Side-chain swaps in a minibinder against a lipid-binding hydrolase

The target is a lipid-binding hydrolase from Bacteroidales.

Target sequence: MKKYMILLLASLAFTFVACDNDTEPGGTAVEKMAGDWWVTVNAFIDGKEVEDPFGAGHLQMSTYNTASNSETEMWLDDLGNFWEYKLKVNVNYAARTFSTTGFVDNVTYESKVKITDGKVLEKAATTPSGMPADSIVYMVQFDDDEDGLTYKVSGFRRTGFPADDF

Starting binder sequence: NKEEKLEELDEIIESSSGRIKFLMRLMKDKKGEDLDEEELDKFIEVLDKAKGKGIKEFIKLAVEFIEFKKQ

In silico complex, binder last:
């Protein structure tokens, strides 16, 4: 929930010293697209989607603001759990989409990574415990893959309930 | 015995290179300690066949192991 906070006087709060309520309190510029996620990885082989070909199950990954806290970029970070990538992606915050312009530098090791069709959808997933959660999905390709395969990474925002962890 | 098979698996992984080596480790870390000896024999077979291959062929072999384990 991005925003500035509007404190309702009906909440019986005392008059605050005039805080700059036109600042965006509490969050980063990409707050609604940032988070910790449980994802799975599928591969496309000859136009067919192959489910979880490495038997990895659910993996953690993260998205978060850059040091500049720009609305137009964020970090995409697999936390070393799949291919060891961390890269800046372009963000369209209004559309909740992200991607790269071609292959871009991986900061984890010398390689390049391409992200296409990245999306975050509010409460579009149902977790194992039956809770609604935001979903994430993107396609990824790696320059150090000689076969040039495309992987689909998809999952849901962590809820904090043990039943929804792996 | 199981310990010897786990050591053989480690040798195959360590003799591999590139991203396939990392993916072999990922599979072992997610599956390896819970495998019985028959499953370990199959896993060893699959990874040994995958040495020197591209990622596409490795995936086809990895799926073969995953389906074996599900039976």
């Amino acid at each position: 929930m991005k925003k500035y906070m509007i404190l309702l006087l009906a909440s019986l709060a005392f008059t605050f010293v005039a805080c700059d309520n036109d600042t965006e309190p509490g969050g980063t510029a990409v707050e609604k697209m940032a988070g910790d996620w449980w994802v799975t990885v599928n591969a496309f082989i000859d136009g067919k989607e192959v489910e979880d070909p490495f038997g990895a199950g659910h993996l953690q990954m993260s998205t978060y603001n850059t040091a500049s806290n720009s609305e137009t970029e964020m970090w995409l970070d697999d936390l070393g759990n799949f291919w060891e990538y961390k890269l800046k992606v372009n963000v369209n915050y209004a559309a909740r989409t992200f991607s790269t312009t071609g292959f871009v530098d991986n900061v984890t090791y010398e390689s390049k990574v391409k992200i296409t069709d990245g999306k975050v959808l509010e409460k579009a997933a149902t977790t194992p415990s039956g809770m609604p959660a935001d979903s994430i999905v993107y396609m990824v390709q790696f320059d150090d893959d000689e076969d040039g395969l495309t992987y689909k990474v998809s999952g849901f925002r962590r809820t904090g309930f043990p039943a929804d962890d792996f | 015995n199981k310990e010897e098979k786990l050591e053989e698996l480690d040798e195959i992984i360590e003799s591999s290179s590139g991203r396939i080596k990392f993916l072999m480790r990922l599979m072992k870390d997610k599956k390896g300690e819970d495998l019985d000896e028959e499953e370990l024999d199959k896993f060893i077979e699959v990874l040994d066949k995958a040495k020197g291959k591209g990622i596409k062929e490795f995936i086809k072999l990895a799926v073969e192991f995953i389906e074996f384990k599900k039976q």

All structures and binding outcomes described here are computed predictions, not measurements.

Round 1 makes the swap K60N in binder helix 4, where the lysine only grazes target I45 and D46. Predicted binding remains comparable, so the starting design stays as the incumbent, the best design so far. The asparagine brushes I45 alone, and there was probably little at this position to lose.

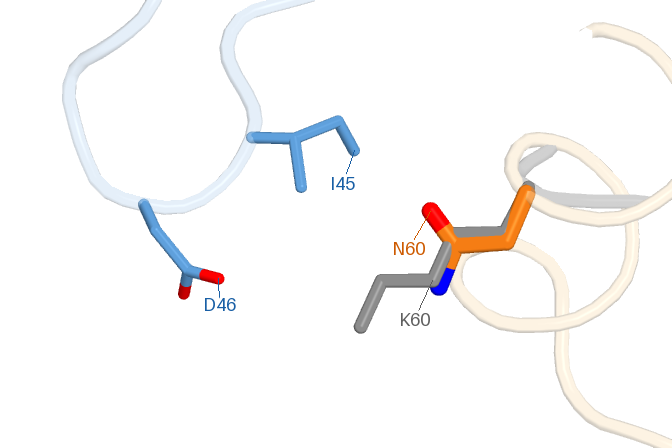
K60N beside target I45 and D46, with the old side chain gray, the new one orange and target residues blue. Dashes in these pictures mark polar contacts in a single prediction; a bond that most other predictions lack is treated as absent in the text.

Round 2 tries E8K+I55V. E8, in helix 1, has no lasting target contact, while I55, in helix 4, rests on target W83 and D145 and hydrogen-bonds through its backbone to D147. With this pair, the binder is predicted to grip about as well as before, and the incumbent stays. Valine loses D145 but keeps W83 and the backbone bond, which may be enough.

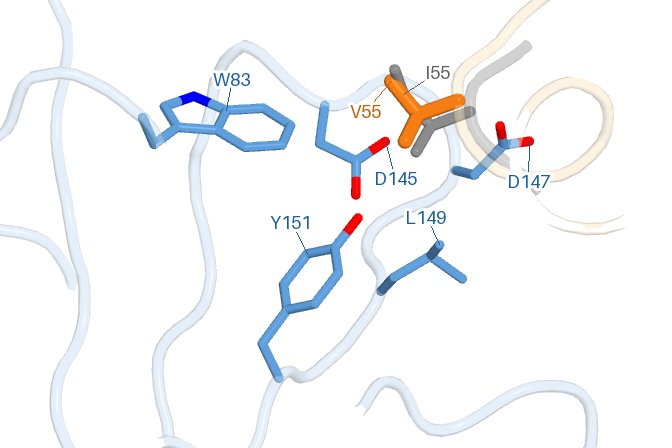
I55V with target W83, D145 and D147.

Round 3 tries R19Q in helix 2. The arginine forms a salt bridge with target E84, hydrogen-bonds to the backbone of W83, and lies against W83, Y109 and D144. This variant's modelled binding is weaker than the incumbent's. Glutamine still touches W83 and hydrogen-bonds to Y109, but it is shorter and neutral, and losing the salt bridge and backbone bond is the likely cost.

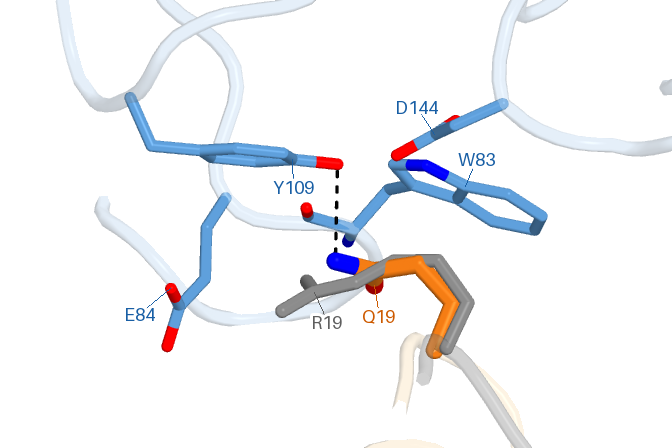
R19Q with target W83, E84, Y109 and D144.

Round 4 tries F22L in helix 2, where the ring leans on target F82 and E84. In predicted binding it is neither a gain nor a loss, and it is not kept. Leucine meets target W83 and E84, while binder I59 loses target Y151. An aromatic ring seems unnecessary here.

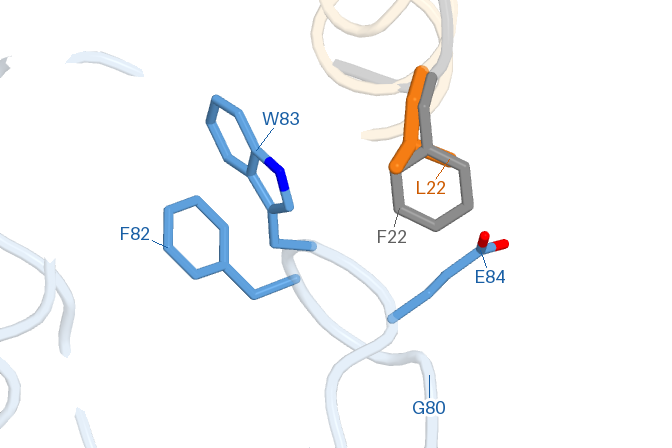
F22L with target F82, W83 and E84.

Round 5 tries M27L+K30M in helix 2, where M27 contacts target F54 and K30 contacts target A56. The computed consequence for complex formation is a large loss. L27 only skims target F54 and G55, M30 lies on G55 and A56, and binder L23 loses target F82. Branched leucine may fit F54 less well than flexible methionine, but the removal of the lysine could matter too.

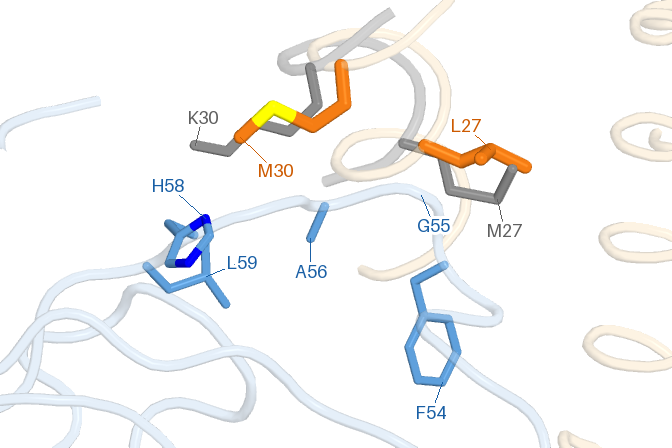
M27L+K30M with target F54, G55, A56 and H58.

Round 6 tries R19T, replacing the arginine that bonds to target W83 and E84. Predicted target engagement falls sharply. Threonine touches W83 and D144 but makes none of the arginine's polar bonds, presumably because it lacks both reach and charge.

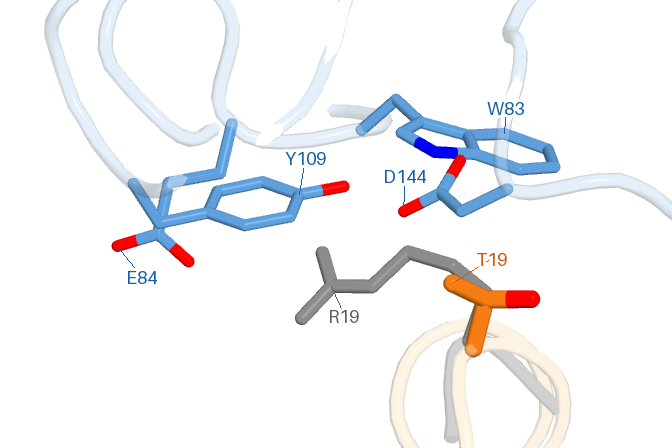
R19T with target W83, E84, Y109 and D144.

Round 7 tries G54T in the binder loop before helix 4, where glycine makes only glancing contact with target D147. Predicted binding improves, and this variant becomes the incumbent. Threonine hydrogen-bonds to D147, and binder F22 picks up target N81. Meanwhile, binder I55 and K56 lose their backbone bonds to D147, and R19 stops packing against target Y109. A hydroxyl suits an acidic loop and plausibly explains the gain, although several contacts shift together.

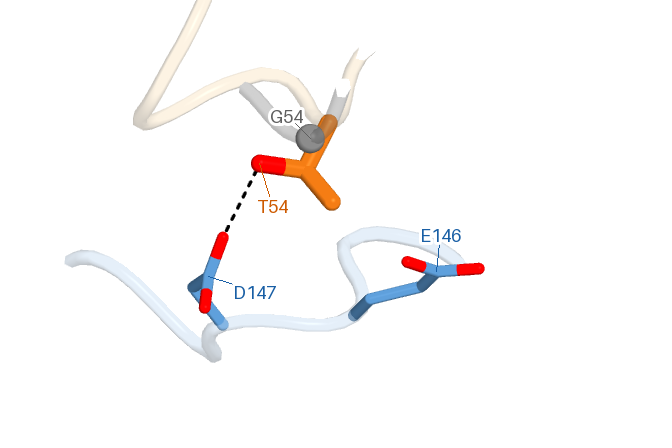
G54T with target E146 and D147.

Round 8 adds K30R to the new incumbent, in which the lysine rests on target A56 and hydrogen-bonds to the backbone of H58. The binder is expected to grip about the same, so the swap is dropped. Arginine keeps those contacts and adds a bond to the A56 backbone, and binder I66 reaches target P53. The extra contacts bring no evident benefit.

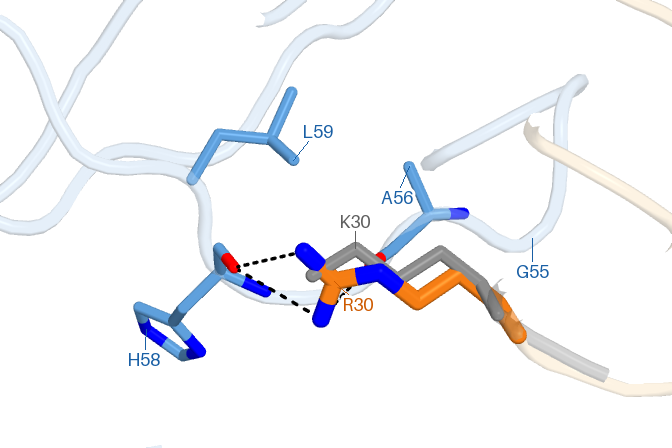
K30R with target G55, A56 and H58.

Round 9 tries M27I+K56Q. M27 touches target F54, while K56, in helix 4, forms a salt bridge with target D46 and lies along I45, D147 and L149. This variant's modelled binding is far weaker than the incumbent's. Both new residues keep their packing partners, and Q56 gains a backbone bond to D147, but the salt bridge disappears. Among other shifts, binder I55 loses target W83 and binder I59 loses target Y151. The missing charge is a reasonable suspect, as is a branched residue at 27 again, but the two cannot be separated.

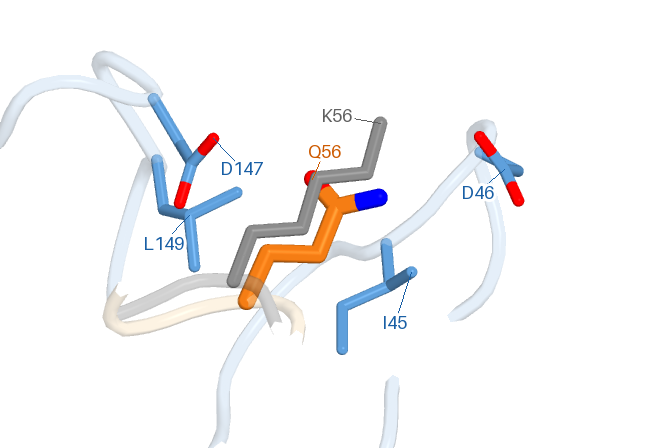
K56Q with target I45, D46, D147 and L149.

Round 10 tries R19H. In this incumbent, the arginine hydrogen-bonds to target Y109 as well as engaging W83 and E84. In predicted binding, the swap is a step backward. Histidine retains only the packing against W83, though binder K56 regains its backbone bond to target D147. A short, mostly neutral ring apparently cannot replace arginine's polar network.

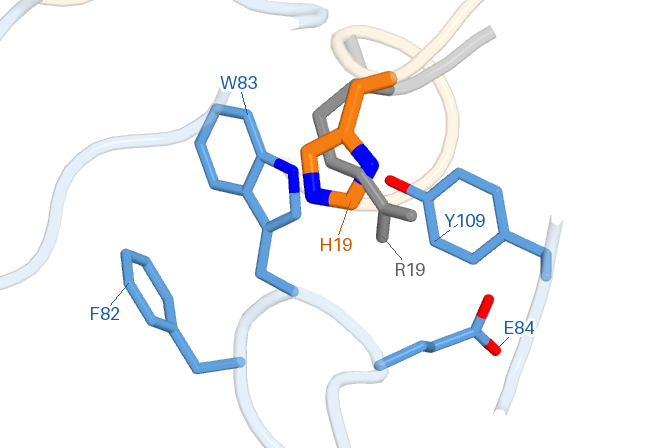
R19H with target W83, E84 and Y109.

Round 11 tries R19Y+L23R, changing both that arginine and the helix 2 leucine that sits against target F54 and F82. The computed result is a large loss in complex formation. The binder cannot be placed reliably, so its new contacts are unknown. Removing the partner of target E84 while pushing a charge into an aromatic patch could be doubly costly, but neither swap is isolated.

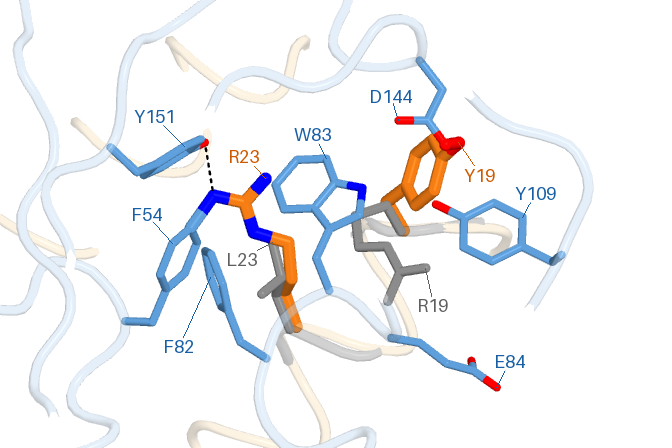
R19Y+L23R with target F54, F82, W83 and E84.

Round 12 tries L23F alone, at the leucine lying on target F54 and F82. Predicted engagement is reduced relative to the incumbent. Phenylalanine keeps both partners and adds W83, but binder F22 loses target E84. The bigger ring may crowd a site that leucine already fills.

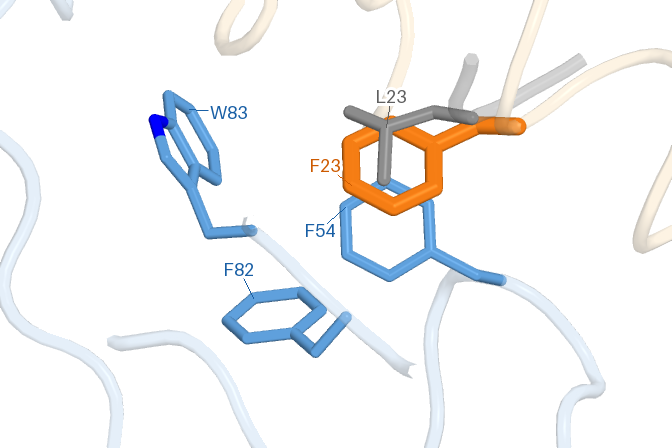
L23F with target F54, F82 and W83.

Round 13 tries F22A, removing a ring that now touches target N81, F82 and E84. Predicted binding remains comparable, and the incumbent stays. Alanine has no persistent target contact. Together with F22L, this suggests that position 22 contributes little despite lying at the interface.

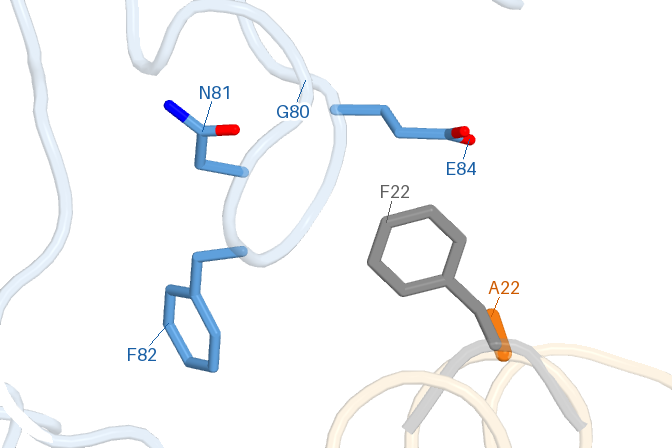
F22A with target N81, F82 and E84.

Round 14 tries K56R+I59W in helix 4. K56 pairs with target D46, and I59 nestles among target I45, P53, F54 and Y151. With these swaps, the binder is predicted to grip far worse. No dependable bound arrangement emerges from which to read contacts. Tryptophan may be too bulky for the isoleucine's hydrophobic niche, though the arginine could share the blame.

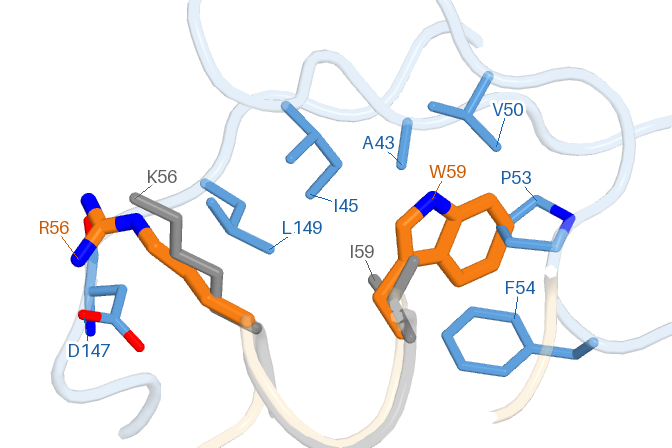
K56R+I59W laid onto the incumbent's pose, with target I45, P53, F54, D147 and L149.

Round 15 tries F58N in helix 4, where the ring meets target F54. This variant's modelled binding is much weaker than the incumbent's. Asparagine makes no stable target contact, and among other rearrangements binder R19 trades its hydrogen bond to target Y109 for packing. A small polar residue probably leaves the F54 ring poorly covered.

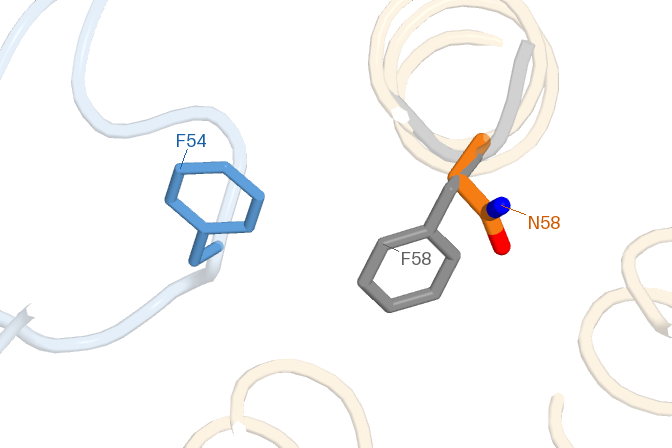
F58N with target F54.

Round 16 tries I55V+F68W in helix 4. I55 rests on target W83, while F68 has no lasting target contact. In predicted binding, the pair is an improvement, and it is carried forward. Valine still touches W83, and W68 makes no steady contact either, so the contacts do not explain the gain. I55V made no clear difference alongside E8K, but that was in another background, and neither swap can take sole credit.

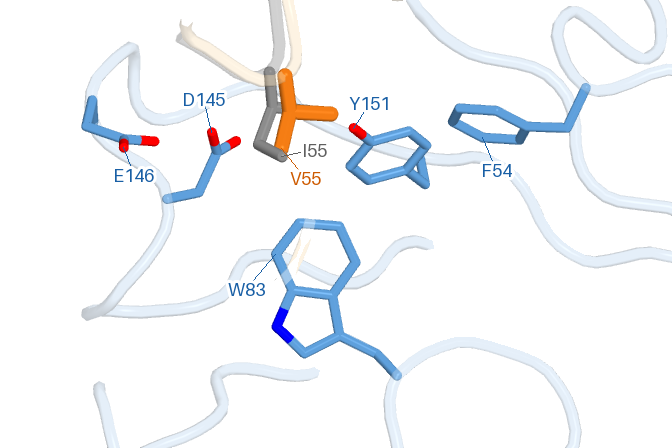
I55V with target F54, W83 and D145.

The best design overall carries G54T+I55V+F68W. It is predicted to bind better than the starting design, and its interface is modelled with confidence.

Final binder sequence: NKEEKLEELDEIIESSSGRIKFLMRLMKDKKGEDLDEEELDKFIEVLDKAKGKTVKEFIKLAVEFIEWKKQ

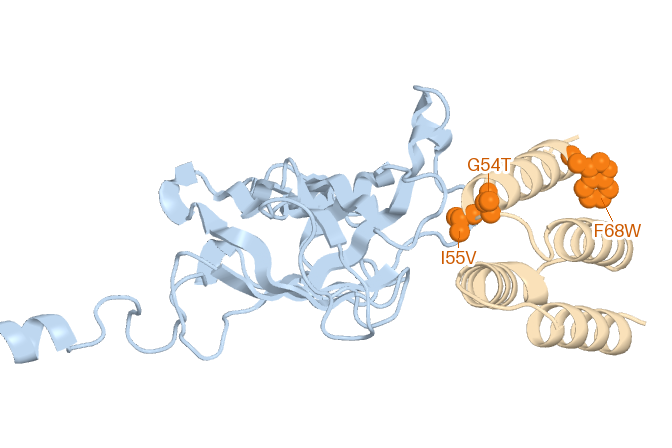
The whole final complex, with the target pale blue, the binder pale orange and the side chains of G54T+I55V+F68W as orange spheres.

The predictions favor a binder that covers the target's aromatic patch with well-fitted hydrophobic side chains from helices 2 and 4. Binder L23, M27, F58 and I59 surround target F54, and a branched aliphatic residue at 55 meets target W83. Around this core, they favor polar partners for the target's acids: arginine at 19 for E84 and the W83 backbone, threonine at 54 for D147 and, less certainly, lysine at 56 for D46. Binder positions 22 and 60 tolerate the swaps tried, position 30 accepts arginine, and W68 is supported only together with V55.

The predictions argue against trading binder R19 for a shorter, neutral residue, enlarging L23, or making F58 small and polar. Paired swaps also warn, more tentatively, against a charge at 23, branching at 27, uncharged residues at 30 or 56, and a bulky ring at 59.